Q: What surface of the target does the binder cover?

A: A patch of strands and loops, with a little helix, on a DUF4352 domain-containing protein from Luteolibacter. It mixes tyrosines and glutamines with charged side chains, especially lysines.

Q: The target sequence is MIRGLLSAAVAGCCVCQSVLADLAPLPLKVEGRIVGTGLDTDGKKGKQVQEKKLRIELTSLSPKDPGPLQVTCIFYARDLKTDKMVVEKELNLATALSKGSVTLETPIEDFKSNQQHYEGGGTKPNGKPKKNVKKVEASGREYAGWGIRVYGPSHVLIGKAYSAAYLDPEESK

The starting design, a 72-residue minibinder, is NQFEMEYLVDQLQRLLFEMRQVIQYIQLLIADGDDDDDEEIKQLIKELKELAKKAQKIIQLIIELIKKMRSQ

This is the structural model for those sequences.
């Protein structure tokens, strides 16, 4: 009984350690939020420019300095013509923590689109408006989210964050 | 799927713009008074109803997200 109980306890510890290792949080806390959100529109033609800037805050969860960091920032867009998600922009920023943290901001990323609208019309011979108005379908790309991945030396992933879980390749399966 | 607030607000703004465009075109056709426009007006009203349903769905998602944020 005692030998069987110890064997089960050891096996249980091994399973728990394996599970904990698989679920171990990354050593760097990554936070992101959109700031500087400008919107420039042509109200009659549906032109839209979304201006998105990502503010990134990195905080060490470990007392050890991770050294030089590479921060990969991903802007996702939806292609309005195909209704598909695409990577609009990928940026790489170099940084390091100062006293356990650092704040970064990306340049502004412009997302340009034409929203669905109606064009045309005119005047009939009787002076009334024509019904020759054409629907113009949406096109271009609009903002659809962000991702942040932080790598330490030797390209080891040490932190990540996404604007939505379905954008994270390790979570979307 | 979970969506971020920024995305949902942007989507709602797009839907509201499209609805305004449809309403303005309906108003143009009504002002014309041409009997030939009746079928086009019907189709536009149907499109407006579909856009409104989509907008209401986005609003519900925003409400759910706000409730989730406040419960934390």
């Amino acid at each position: 009984m005692i030998r069987g109980l110890l064997s089960a306890a050891v096996a249980g510890c091994c399973v728990c350690q394996s599970v904990l290792a698989d679920l171990a949080p990354l050593p760097l806390k990554v936070e992101g939020r959109i700031v500087g959100t400008g919107l420039d529109t042509d109200g009659k033609k549906g032109k839209q420019v979304q201006e998105k800037k990502l503010r990134i805050e990195l905080t060490s969860l470990s007392p050890k300095d991770p050294g030089p960091l590479q921060v990969t920032c991903i802007f996702y867009a939806r292609d309005l013509k195909t209704d598909k998600m695409v990577v609009e922009k990928e940026l790489n920023l170099a940084t390091a923590l100062s006293k356990g943290s650092v704040t970064l901001e990306t340049p502004i990323e412009d997302f340009k689109s034409n929203q669905q609208h109606y064009e045309g019309g005119g005047t009939k011979p009787n002076g009334k408006p024509k019904k020759n108005v054409k629907k113009v379908e949406a096109s271009g790309r609009e903002y659809a989210g962000w991702g942040i991945r932080v790598y330490g030396p030797s390209h080891v992933l040490i932190g990540k964050a996404y604007s939505a879980a379905y954008l994270d390749p390790e979570e979307s399966k | 799927n979970q969506f971020e607030m920024e995305y949902l607000v942007d989507q709602l703004q797009r839907l509201l713009f499209e609805m305004r465009q449809v309403i303005q075109y309906i108003q143009l056709l009504i002002a014309d008074g041409d009997d030939d426009d009746d079928e086009e007006i019907k189709q536009l009203i149907k499109e407006l109803k579909e856009l409104a349903k989509k907008a209401q769905k986005i609003i519900q998602l925003i409400i759910e997200l706000i409730k989730k944020m406040r419960s934390q």

How do they meet?

A: The binder's N-terminal loop lies by target Y143 and Y166, its first helix runs past K52, E142 and Y118, and its second helix reaches Q116 and K135. Every structure and change in binding here comes from computation, not measurement. Each round is compared with the reference, the best design so far.

Q: What does F17H, in the binder's first helix, do?

A: Computed binding goes down sharply. F17 rests against target G43, G46 and Q115, and the mutant has no reliable pose. Glycines leave backbone exposed, which may suit a flat, nonpolar ring better than a smaller, polar one.

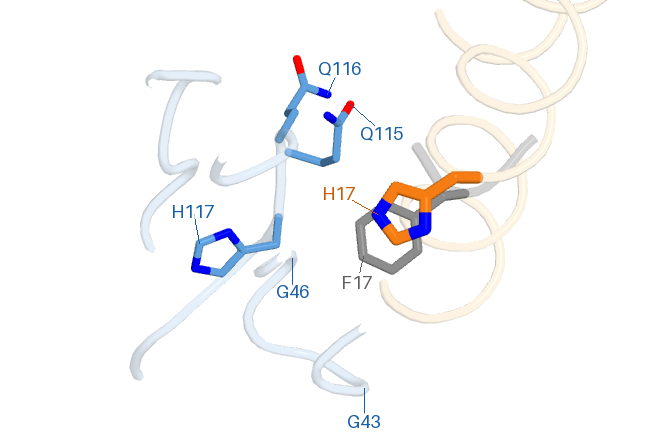
F17H near target G43, G46 and Q115, with the old side chain gray, the new one orange and target residues blue. Here and below, any dashes link polar atoms that lie close in one sampled model; only those that persist from model to model count as bonds in the text.

Q: And E47N, in the second helix?

A: It is predicted to diminish binding greatly. Binder E47 hydrogen-bonds to target Q116 and Y118 and forms a salt bridge with K135. The mutant cannot be placed with confidence, but shorter, neutral asparagine presumably gives up both reach and charge.

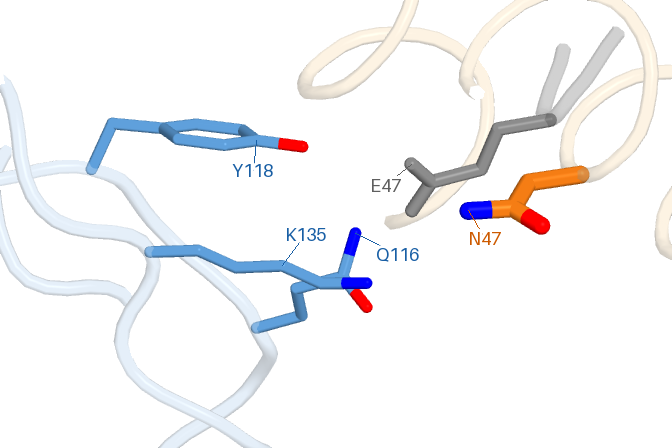
E47N with target Q116, Y118 and K135.

Q: How does V22I fare in the first helix?

A: Computed binding falls steeply. Binder V22 only grazes target Y118, and the mutant's placement is uncertain, so the contacts do not explain why one extra carbon costs so much.

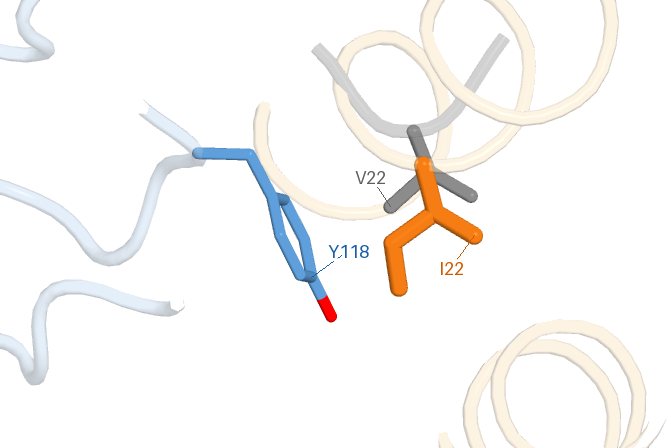
V22I beside target Y118.

Q: What about R14H with F17M?

A: Together they are predicted to diminish binding severely. Binder R14 lies against target Q115 and pairs with E142, a salt bridge that mostly neutral histidine is unlikely to keep. Methionine also removes the ring at 17. No dependable pose emerges, and the two effects cannot be separated.

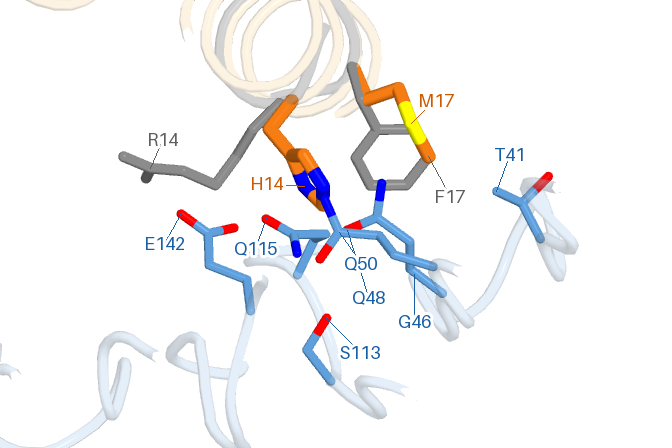
R14H and F17M laid onto the earlier design's pose, with target residues including G46, Q115 and E142.

Q: What happens with Q21F?

A: Computed binding goes far down. Binder Q21 nestles against target H117 and Y118. A rigid ring may fit there less well than a flexible amide, though the mutant gives no trustworthy pose to check.

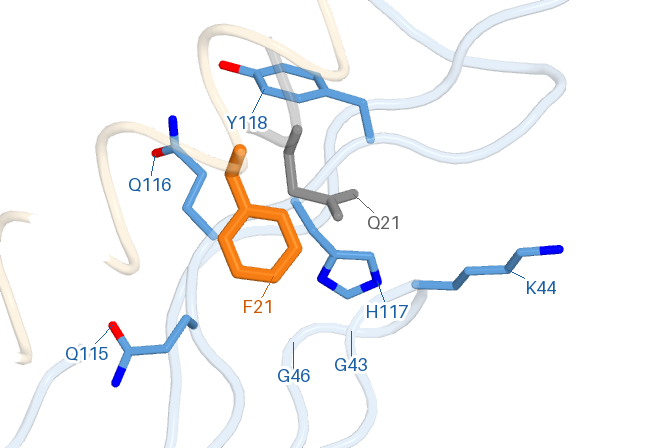
Q21F amid target residues including H117 and Y118.

Q: And D37S with E47D, both in the second helix?

A: The prediction is a large drop in binding, with no settled pose. Binder D37 only brushes target K131. Aspartate at 47 keeps the charge but may be too short for target Q116, Y118 and K135, although D37S could share the blame.

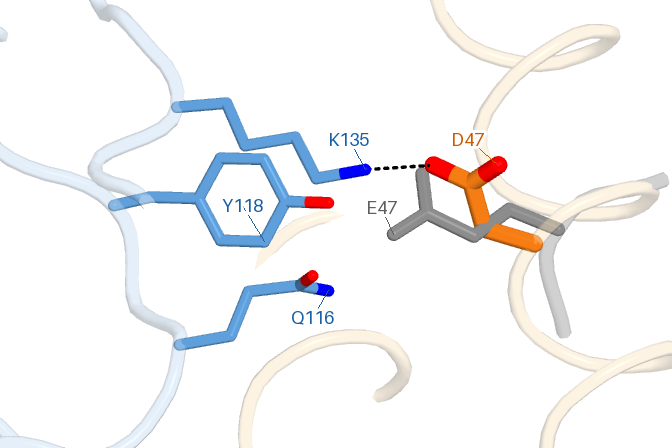
E47D with target Q116, Y118 and K135.

Q: What does E47Y do?

A: It is predicted to diminish binding heavily, and the complex becomes uncertain. Tyrosine can hydrogen-bond, but it is bulky and lacks the charge that pairs glutamate with target K135.

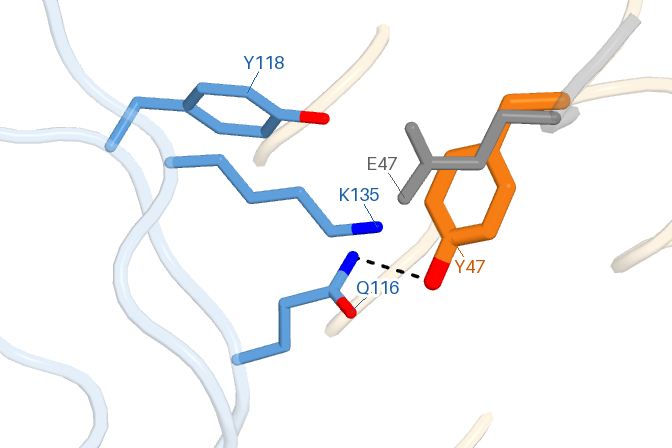
E47Y with target Q116, Y118 and K135.

Q: How about E18K, in the first helix?

A: Computed binding goes down a long way. Binder E18 sits against target Q116. Reversing its charge may be unwelcome on a lysine-rich surface, but without a credible mutant pose that remains an inference.

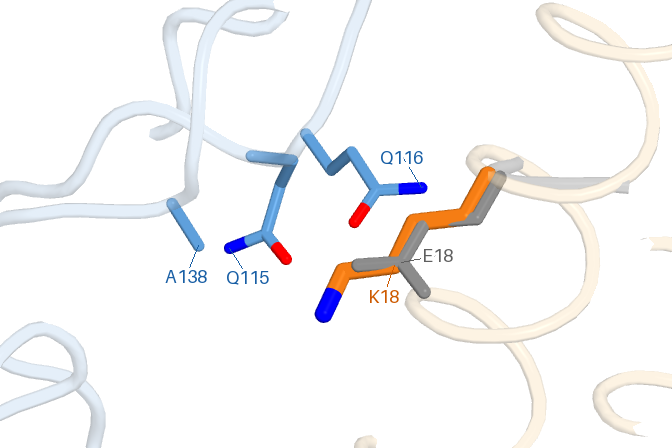
E18K laid onto the earlier design's pose, near target Q115, Q116 and A138.

Q: And E18R with D32N?

A: This pair is predicted to diminish binding markedly, leaving no clear pose. Binder E18, beside target Q116, turns positive, while D32, against target P129, loses its charge. That fits a preference for acid at 18, without isolating it.

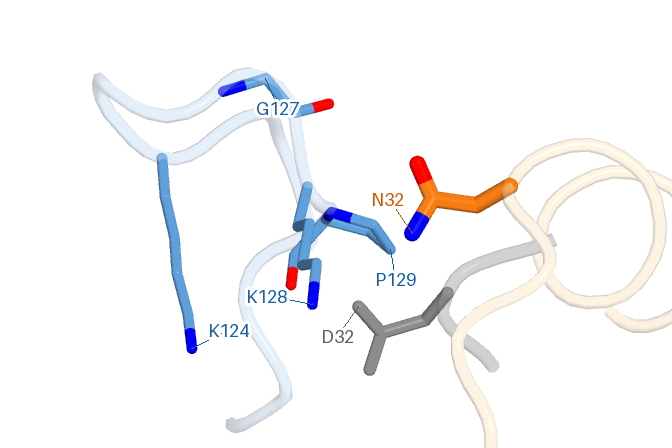
D32N near target K124, G127, K128 and P129.

Q: What comes of Q2N with D10E?

A: Computed binding goes down, and the pose is unresolved. Binder Q2, in the N-terminal loop, skims target A164 and Y166. D10 hydrogen-bonds to target Q50 and pairs with K52, an arrangement a longer acid might disturb. Either mutation could be responsible.

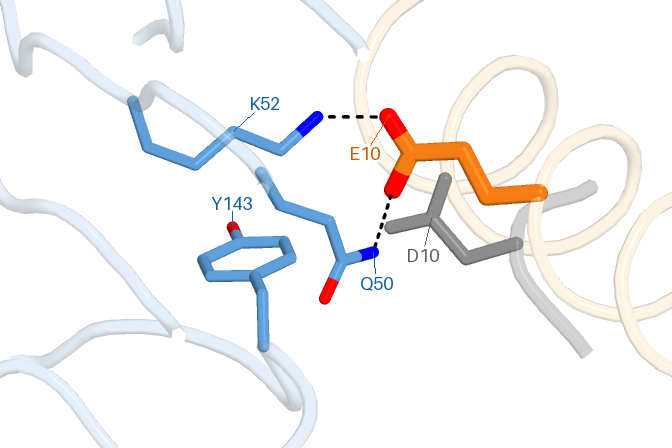
D10E with target Q50, K52 and Y143.

Q: What does E4D do in that loop?

A: It is predicted to boost binding, and becomes the reference. Binder E4 touches target Y143 and S163 but hydrogen-bonds only to Y143. D4 bonds to both, so the shorter acid seems to fit better. Elsewhere, binder Q2 and E18 gain hydrogen bonds to the target backbone at A165 and Q116, and R14 meets L80, while binder Q11 loses its bond to E142.

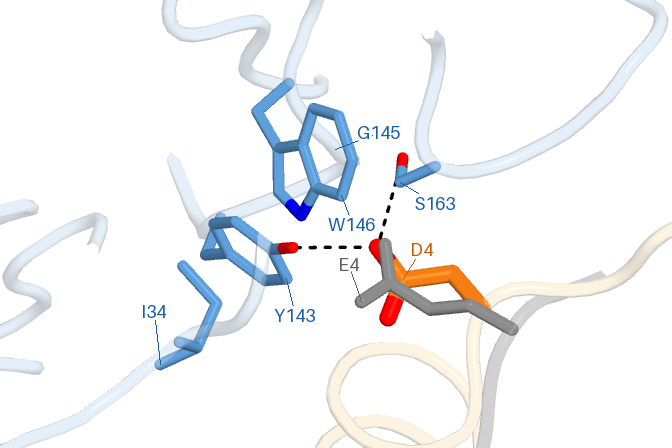
E4D among target residues including Y143 and S163.

Q: What about D32I with E47Q?

A: Computed binding goes down. In the reference, binder D32 forms a salt bridge with target K131; isoleucine touches P129 and K131 without that pairing. Q47 retains only faint contact with target Q116 and K135. Both lost bridges may matter, as may lost hydrogen bonds from binder Q2, D4 and Y7.

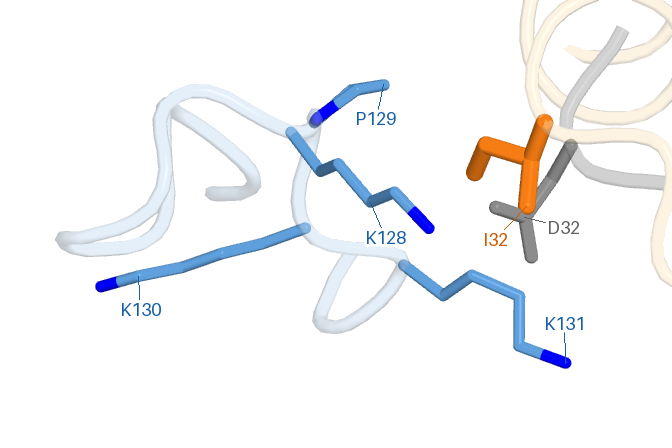
D32I beside target K128, P129, K130 and K131.

Q: And E47A alone?

A: It is predicted to diminish binding. Alanine makes no lasting contact, giving up the hydrogen bond to target Q116 and the bridge to K135. Binder R14 also leaves target L80. As a single mutation, it supports the value of glutamate here.

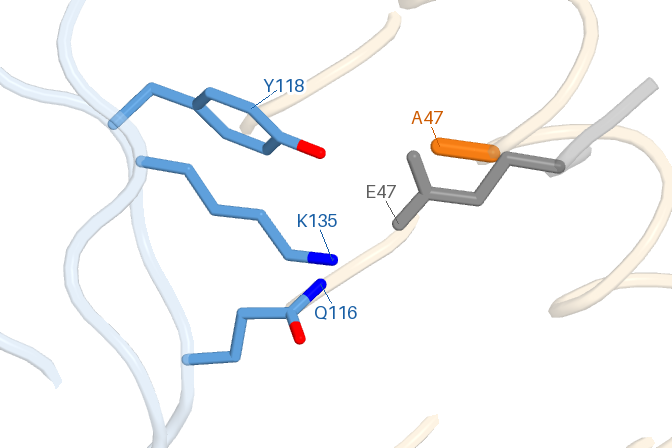
E47A with target Q116, Y118 and K135.

Q: How does Q11R with D32A turn out?

A: Computed binding goes up strongly, and both join D4 in the reference. The contacts do not readily explain it. Binder Q11 hardly reaches target E142, R11 sits near the like-charged target R78, and A32 gives up steady contact with P129 and K131. Meanwhile binder D37 settles against K131, and N1 takes over from Q2 in bonding to the backbone of target A165. Neither mutation can be credited alone.

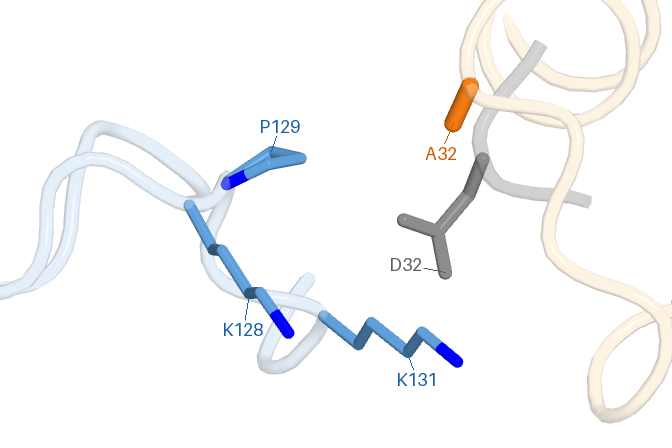
D32A near target K128, P129 and K131.

Q: What about L51K, in the second helix?

A: It is predicted to boost binding and is carried into the reference. Leucine merely skirts target Q116, whereas lysine hydrogen-bonds to it. A long polar side chain apparently suits that neighbor, even though binder D37 and L44 lose their packing against target K131 and Y118.

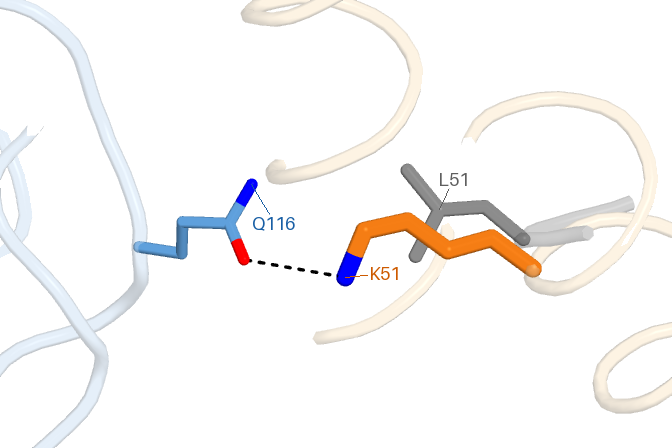
L51K beside target Q116.

Q: And D4W?

A: Computed binding drops sharply. The aspartate's hydrogen bonds to target Y143 and S163 vanish, and tryptophan lies against A164 and Y166 instead. Binder F3 moves in beside Y143, E6 loses its packing with target I34 and K52, and N1 releases A165. The bulky ring seems to rearrange this end of the interface.

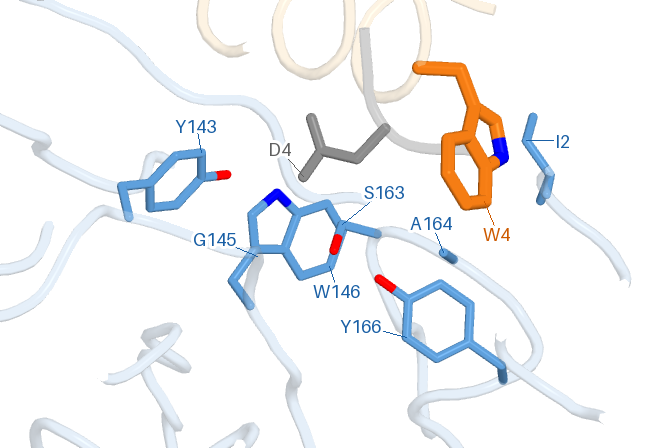
D4W among target residues including Y143, S163, A164 and Y166.

Q: What does Q2W with E47V do?

A: The pair is predicted to diminish binding. Where binder Q2 makes only glancing contact, W2 leans on target A164 and A165 and hydrogen-bonds to the backbone of Y162 and A165, while N1 loses its bond. V47 abandons target Q116 and K135. That loss may outweigh the new contacts, but Q2W is untested alone.

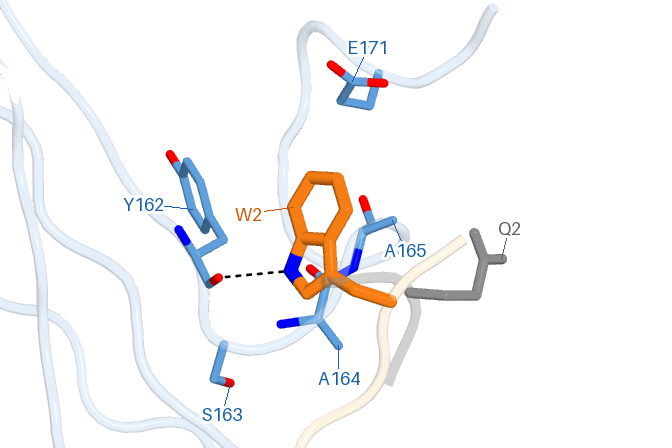
Q2W near target Y162, S163, A164, A165 and E171.

Q: Which design comes out best overall?

A: The one carrying E4D, Q11R, D32A and L51K, with a confidently modelled interface and computed binding far above the start. Its sequence is NQFDMEYLVDRLQRLLFEMRQVIQYIQLLIAAGDDDDDEEIKQLIKELKEKAKKAQKIIQLIIELIKKMRSQ

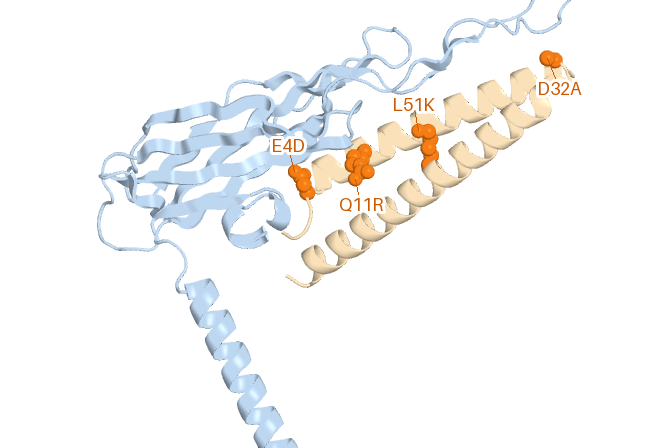
The final complex, with the target pale blue, the binder pale orange and side chains that differ from the start as orange spheres.

Q: So what does this target want from a binder?

A: The predictions favor acids of the right length. Binder position 4 prefers aspartate, bonding to target Y143 and S163. Position 47 favors glutamate, reaching target Q116 and K135; every design replacing it has lower computed binding. Binder E6 and D10 pair with target K52, and in the final model D34 and D37 pair with K131.

Along the first helix, they favor keeping R14 opposite target E142, the F17 ring over G46 and Q115, E18 at Q116, and Q21 against H117 and Y118. Binder Y7, bonded to target R78, and Y25 and L28, against V133, also line the interface but are untested. Lysine at binder 51 adds a hydrogen bond to Q116, and R11 and A32 are supported only as a pair.

The predictions argue against positive charge at binder 18, histidine at 17, and extra bulk at 4, 21 or 22.